Student: The target is small ribosomal subunit protein bS6 from Chloroflexota, and the binder is a nanobody.

Target sequence: MKRYELMWIIGGLLDDQAAEESLSNVTKSISLPKKSKITKAEIWAKRKLSYIINNFEEGTYFLADIEAEPESIIQLENILKENVSVIRHLITIKEKFKPYKVSTK

Starting nanobody: EVQLVESGGGLVQPGGSLRLSCAASRFTPGLPTMYWVRQAPGKGLEWVSEIRGYRGSTKYPDSVKGRFTISRDNAKNTLYLQMNSLRPEDTAVYYCAAPEFVIDPGDNLEPVEYRGQGTLVTVSS

Co-folded model of the target and the binder:
């Protein structure tokens, strides 16, 4: 298994209870026996979106740490794509620290 | 446009304390995850603390655990690093950093990493 970082966005500003329920439902759907394991998951932010997505002007962002077989990543992406509440997602390989580009402004 | 500006570095004796600040300007609605990294002379970057997410959970490597404390003031968009019991090996340029996620209209969610220019901490007699 390798370590991954997963972020996804649910349309709308969910209150804390609704956000925790959504978090539980999504993490359950991507916890595949012997293939993927969520090691940490949390509400990341509640924000206005850069543009309207699926008639939403705002979204609730979630961040999770996941251990998964590399072969299962395609299945995880498909589960997230098929979830009608998830308007965007991103799965990346997790590292301790990544260099970044210096701001140009 | 996001700018991160570190301050509070300087010369301090071993066993002393120093508080670093990182001001985030032009960033709304804030940066839910922020962290500190350092670069000692002639070495690579070393992660030294993280505060993460809406609820602000913290994490530290063993090299600083118990001596360094990360915190944030959301009203001021400012990240802090309280450094106690400083040692010569803590001498480094300290950078604050923050991941952000950008939604591309024609594409996907893209990660972006912001980092400031750093503040020098020298621990020496």
């Amino acid at each position: 298994m390798k370590r991954y970082e997963l972020m996804w966005i649910i349309g709308g500003l969910l209150d804390d209870q609704a956000a925790e329920e959504s978090l539980s439902n999504v993490t359950k759907s991507i916890s595949l026996p012997k293939k993927s394991k969520i090691t940490k998951a949390e509400i990341w932010a509640k924000r206005k979106l850069s543009y309207i997505i699926n008639n939403f002007e705002e979204g609730t962002y979630f961040l999770a740490d996941i251990e998964a077989e590399p072969e299962s990543i395609i299945q995880l992406e498909n589960i997230l794509k098929e979830n009608v509440s998830v308007i965007r997602h991103l799965i990346t390989i997790k590292e301790k620290f990544k260099p970044y580009k210096v701001s140009t402004k | 446009e996001v700018q991160l500006v570190e301050s509070g570095g300087g010369l301090v004796q071993p066993g002393g304390s120093l508080r670093l600040s990182c001001a985030a300007s032009r960033f709304t609605p804030g940066l839910p995850t922020m962290y500190w990294v350092r670069q000692a002379p002639g070495k690579g970057l070393e992660w030294v603390s993280e505060i993460r997410g809406y609820r602000g959970s913290t994490k530290y490597p063993d090299s600083v655990k118990g001596r360094f404390t990360i915190s944030r003031d959301n009203a001021k968009n400012t990240l802090y690093l309280q450094m106690n019991s400083l040692r010569p090996e803590d001498t480094a340029v300290y950078y604050c950093a923050a991941p952000e996620f950008v939604i591309d209209p024609g594409d996907n969610l893209e990660p972006v990493e912001y980092r400031g220019q750093g503040t020098l901490v020298t621990v020496s007699s």

Where do they meet?

Tutor: Mainly on the target's strands, where M7, I9, W44 and L90 offer a hydrophobic surface, with charged K40, E42, R47 and D65 nearby. The target's C-terminal tail also takes part. Numbering is sequential along each chain, with no antibody scheme. All structures and binding outcomes here are computed, not measured.

Student: How does predicted affinity change with P29Y, E100D and E113Y together?

Tutor: It falls. In the starting binder, P29 in CDR1 rests against target R47, E100 in CDR3 forms a salt bridge with that arginine, and E113 lies against target Y100. The variant cannot be placed reliably, so this round singles out no mutation.

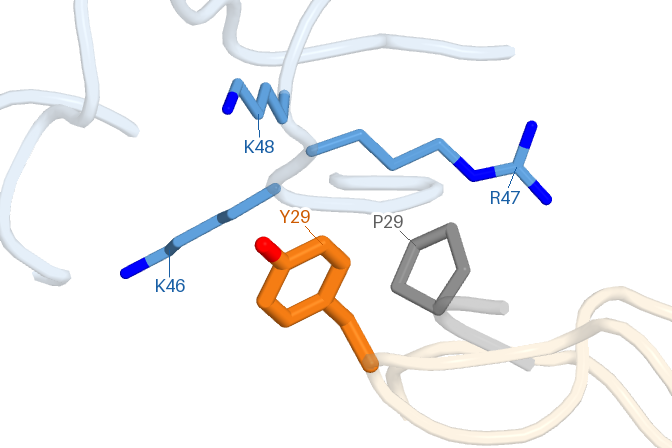
P29Y overlaid on the earlier pose near target K46, R47 and K48, with the old side chain gray, the new one orange and target residues blue. Here and below, any dashes link polar atoms that lie close in one sampled model; a bond that most other predictions lack is treated as absent in the text.

Student: Does P29Y alone damage the interface?

Tutor: Yes, binding likely suffers. No dependable pose emerges, but proline restricts the backbone, so a bulky, more flexible tyrosine may disturb CDR1's shape. The start remains the working design.

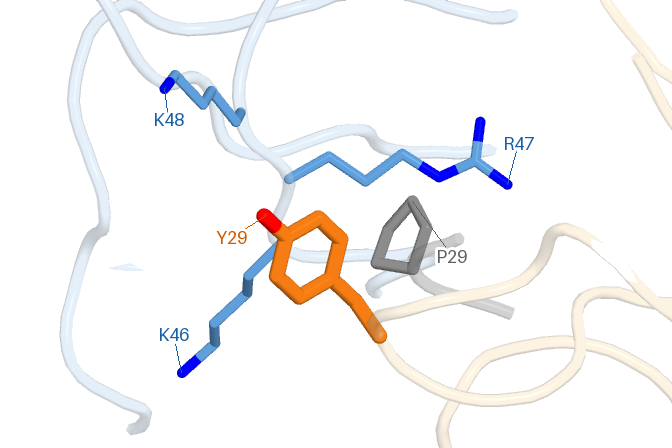
P29Y overlaid on the earlier pose, beside target K46, R47 and K48.

Student: Are E100D, D107G and E113Y likely to reinforce the interaction?

Tutor: Yes, the predicted gain is large, and all three enter the working design. Binder D100 keeps the salt bridge to target R47 with a shorter side chain. Where D107 only grazes target R88, G107 hydrogen-bonds to it through the backbone. Binder Y113 spreads across target K98, P99 and Y100 and makes a backbone hydrogen bond with target K101. Binder Q3 also reaches the tail, while a few contacts disappear, including P29's. Better anchoring of the tail is a plausible reason, but the mutations share the credit.

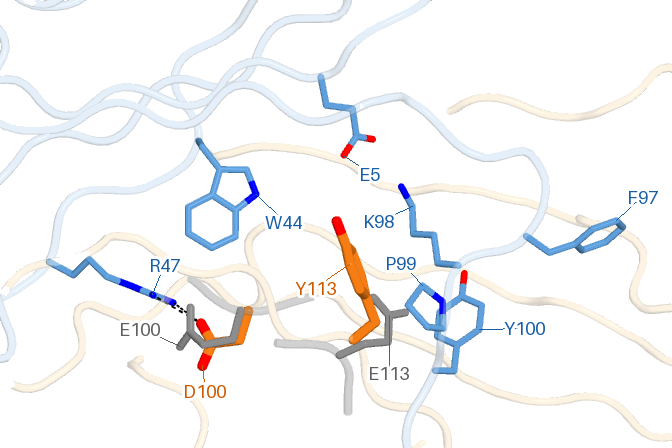
E113Y and E100D with target residues including R47, K98, P99 and Y100.

Student: Weaker or stronger with R52N, S57Y and G107Q?

Tutor: Much weaker, by prediction, with no trustworthy pose. In the working design, R52 forms salt bridges with target E42 and D65, and S57 hydrogen-bonds to target K40 and E42. Asparagine removes the charge and tyrosine may crowd this polar patch, though neither effect can be separated from G107Q's.

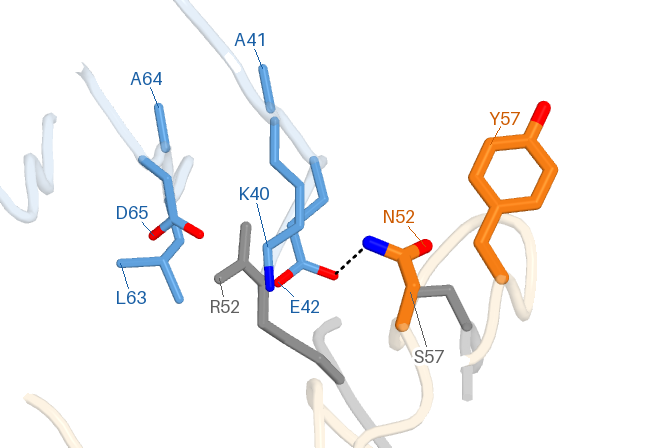
R52N and S57Y with target K40, E42, L63 and D65.

Student: Does a variant with P32Y, E50D and D100Q outperform the working design?

Tutor: No, it is predicted to underperform badly. Binder P32 sits against target W44, while E50 and D100 pair with target K40 and R47 respectively. Enlarging the proline, shortening one acid and neutralizing the other could disrupt all three contacts, but the new arrangement is uncertain.

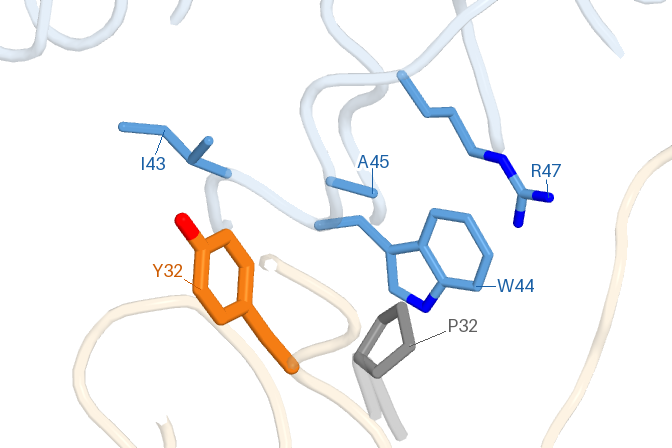
P32Y with target I43, W44, A45 and R47.

Student: What's the verdict on T33P, R55N and Y113D?

Tutor: Unfavourable, with far weaker predicted binding and no settled pose. Proline lacks the hydrogen-bond donors of T33, which bonds to target W44. Asparagine cannot reproduce R55's salt bridges with target D16 and E20, and aspartate takes the ring away from the target's tail. Any of these could contribute.

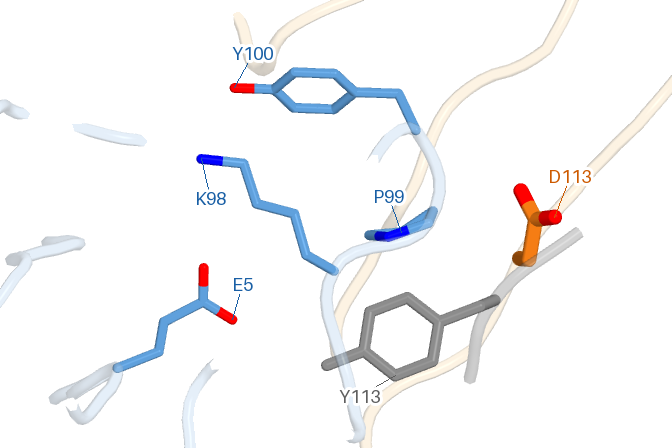
Y113D with target E5, K98, P99 and Y100.

Student: What does P29Y do to predicted affinity in the current working design?

Tutor: It falls sharply. Binder P29 has no persistent target contact here and the variant's placement is unclear, so contacts don't explain it. A role in shaping the loop would fit both rounds that test this mutation alone.

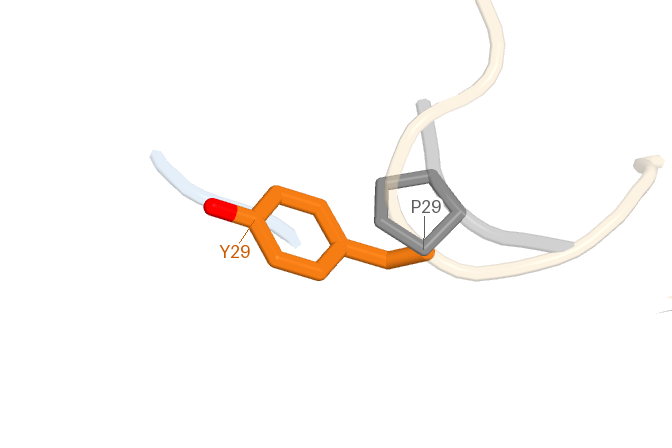
P29Y overlaid on the earlier pose, with no target residue near enough to draw.

Student: Does P99V in the binder's CDR3 harm the interface?

Tutor: No, it likely benefits binding, and V99 joins the working design. Proline and valine both merely brush target W44, and binder E50 even loses its salt bridge to target K40. The contacts offer no explanation, though releasing the proline's constraint might let CDR3 settle better.

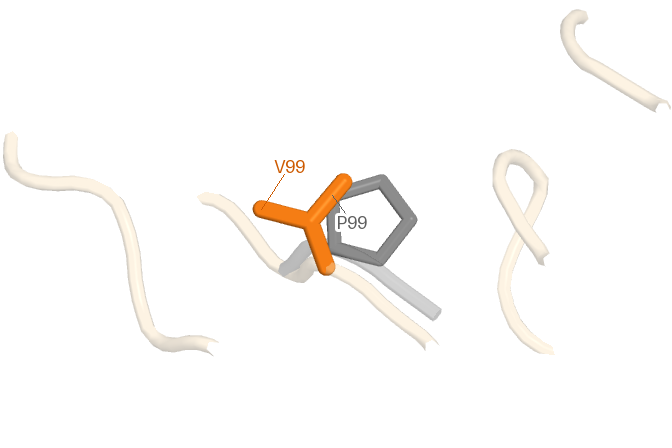
P99V, with no target residue near enough to draw.

Student: Is Y113D by itself likely to strengthen the interaction?

Tutor: No, it likely undermines it. Binder D113 touches target K101, but gives up the backbone bond there and the packing along target K98, P99 and Y100. Binder A97 also loses target Y100. This suggests that the broad aromatic ring helps hold the tail in place.

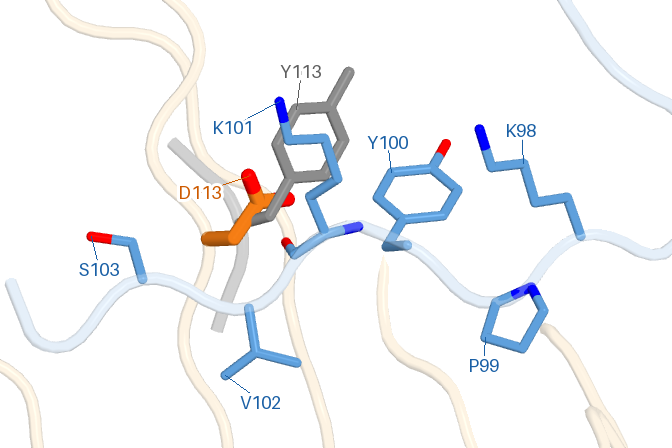
Y113D beside the target's tail, K98 through S103.

Student: Is the binder weaker or stronger with P32L, G53K and F101Q?

Tutor: Far weaker in the prediction, which gives no reliable pose. All three original residues lie by target W44, and F101 also contacts target M7 and L90. Polar glutamine probably suits that surface poorly, and lysine may not fit where glycine does, but their effects are entangled.

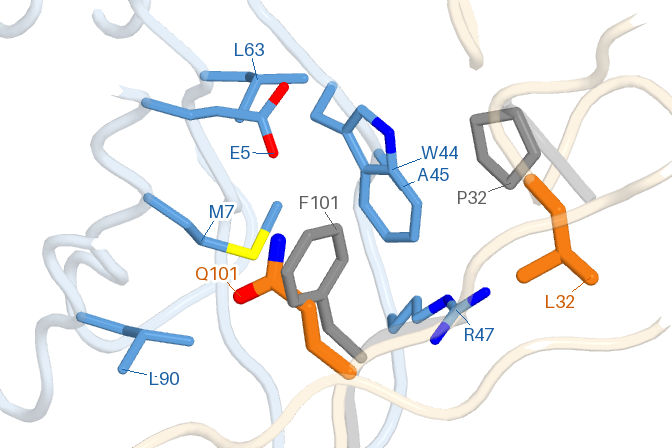
F101Q and P32L overlaid on the earlier pose, near target M7, W44, R47 and L90.

Student: Does the Y35S, G53M and Y54R variant beat the working design?

Tutor: No, it is expected to bind far less well. Binder S35 loses the tyrosine's hydrogen bond and packing with target Y100, and M53 finds no lasting partner. R54 gains a salt bridge to target D16, but sits near the like-charged target K46 and lacks Y54's backbone bonds to target I43 and W44. The new charge pairing apparently cannot offset the losses.

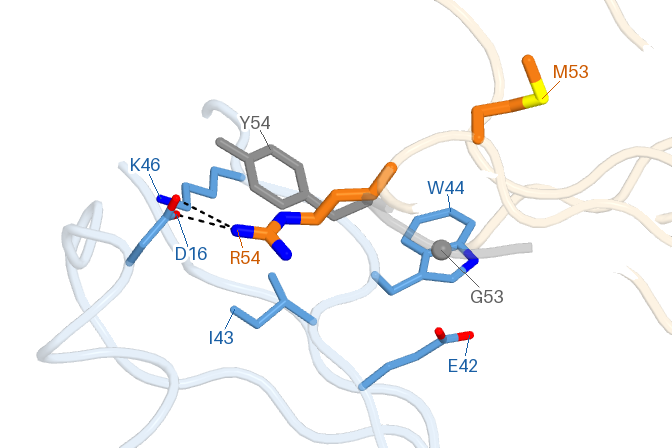
Y54R and G53M with target D16, E42, I43, W44 and K46.

Student: And the verdict on G107L?

Tutor: Neutral, with predicted binding about the same. Leucine keeps the backbone bond to target R88 and adds packing on target Y51, while binder Y113 loses its backbone bond to target K101. Gains and losses may cancel, and the working design keeps glycine.

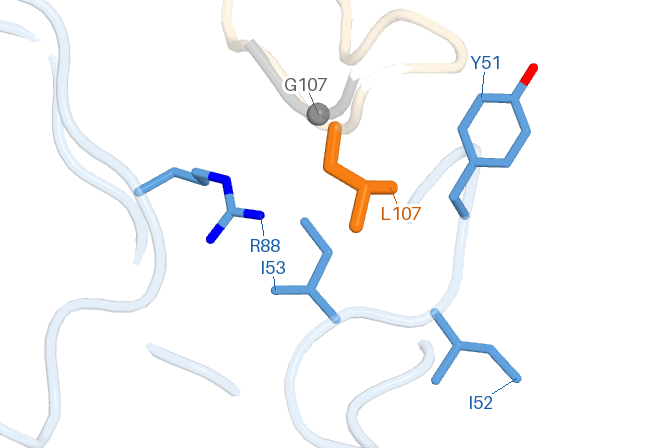
G107L with target Y51, I52, I53 and R88.

Student: How does predicted affinity respond to F101L?

Tutor: It drops steeply. Binder L101 still meets target M7 and W44 and keeps the backbone bond to target R47, but exchanges target L90 for Y61. Hydrophobicity alone seems insufficient: the larger, flat phenylalanine probably fills this surface in a way that branched leucine cannot.

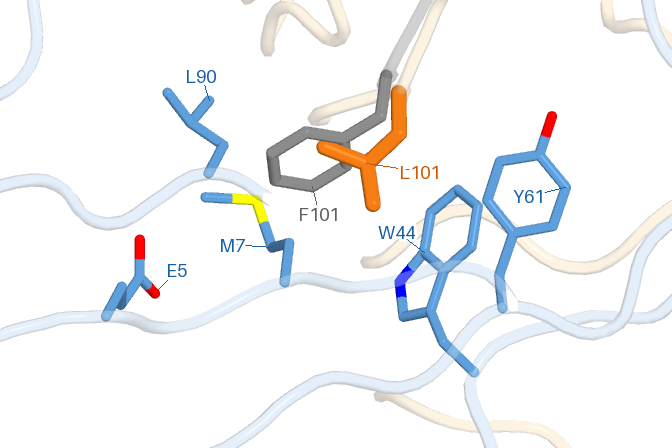
F101L with target M7, W44, Y61 and L90.

Student: Can you tell me whether P32Y alone hurts the interface?

Tutor: Yes, binding likely weakens. Proline nestles against target W44, whereas tyrosine only skims target W44 and R47. Binder P111 also loses target L90. The compact residue appears to fit better.

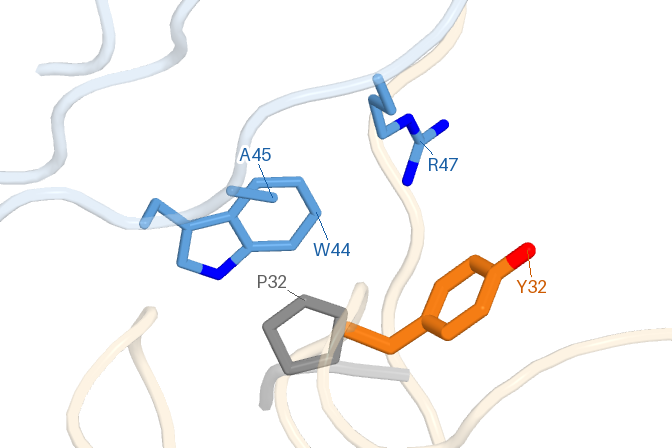
P32Y with target W44, A45 and R47.

Student: Would L31I, P32V and D104Y reinforce the interaction?

Tutor: No, they likely weaken it. Binder I31 gains packing and a backbone bond with target R47, and V32 still meets target W44. However, Y104 loses D104's backbone bond to target Y51, and binder Y113 loses its hold on target Y100 and K101. Those losses may outweigh the CDR1 gain.

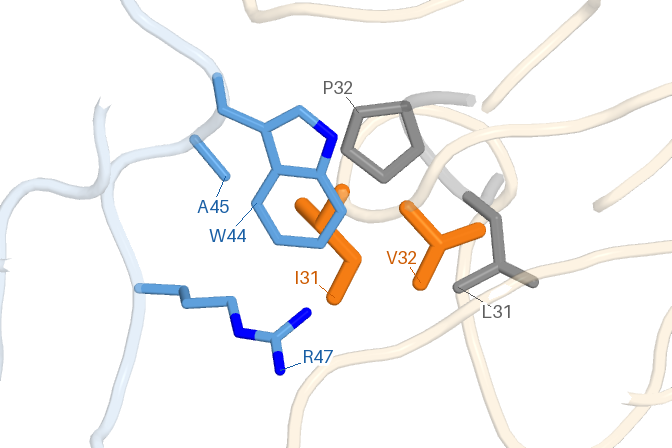
P32V and L31I with target W44, A45 and R47.

Student: Weaker or stronger with T33D?

Tutor: Weaker, as modelled. Aspartate keeps a hydrogen bond to target W44 and adds packing, so the contacts don't account for the decline. Partly burying a charge beside the tryptophan may be costly.

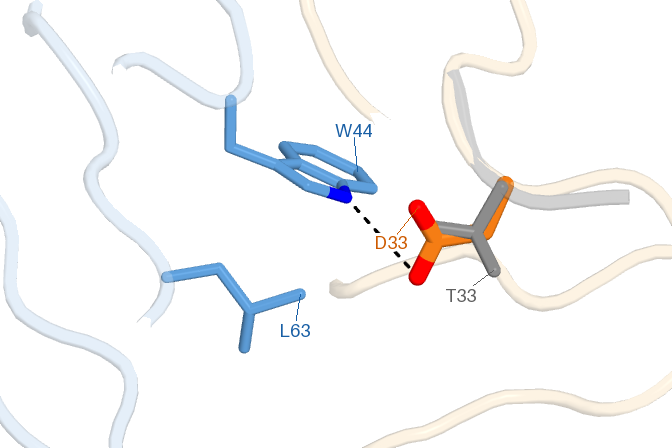
T33D with target W44 and L63.

Student: Does T33L outperform the working design?

Tutor: No, its predicted binding is far poorer. Leucine loses the hydrogen bond and scarcely reaches target E5 and W44. Together with T33D, this suggests that the position suits a small, uncharged side chain able to hydrogen-bond.

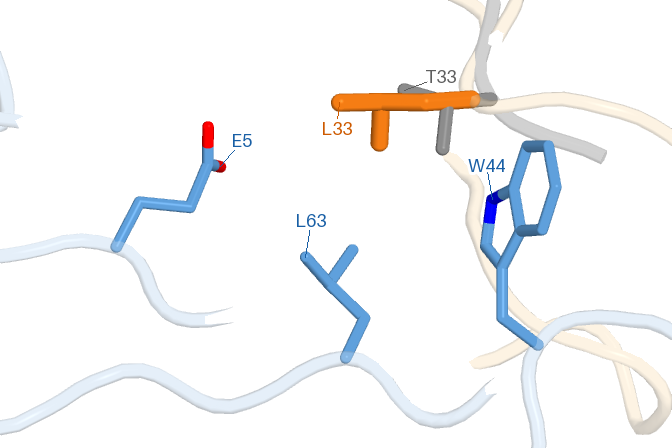
T33L with target E5, W44 and L63.

Student: Which design comes out best overall?

Tutor: The one carrying P99V, E100D, D107G and E113Y. Its predicted binding is far better than the start's, with moderate confidence in the modelled interface.

Its sequence: EVQLVESGGGLVQPGGSLRLSCAASRFTPGLPTMYWVRQAPGKGLEWVSEIRGYRGSTKYPDSVKGRFTISRDNAKNTLYLQMNSLRPEDTAVYYCAAVDFVIDPGGNLEPVYYRGQGTLVTVSS

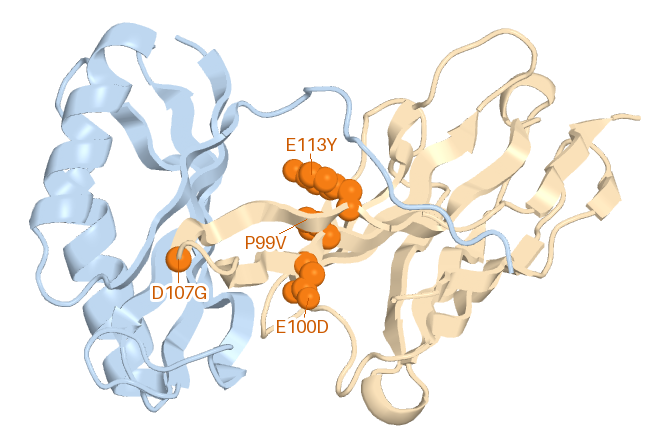
The final complex, with the target pale blue, the binder pale orange and side chains that differ from the start as orange spheres.

Student: So what does this target want from a binder?

Tutor: The predictions favour two aromatic anchors: binder F101 on target M7, W44 and L90, and binder Y113 along the target's tail. Beside target W44, they favour compact P32 and neutral, hydrogen-bonding T33. They also prefer proline at binder position 29 and valine at 99, perhaps for loop shape, while 107 accepts glycine or leucine.

Around that core, the model matches charges: binder D100 with target R47, R52 with target E42 and D65, and R55 with target D16 and E20. Binder Y35 holds target Y100, Y54 bonds to the target's strand backbone, and I103 and L109 add hydrophobic packing, though none of these is tested alone.

The predictions discourage tyrosine at binder positions 29 and 32, aspartate or leucine at 33, and giving up either aromatic anchor, even for a residue as hydrophobic as leucine at 101.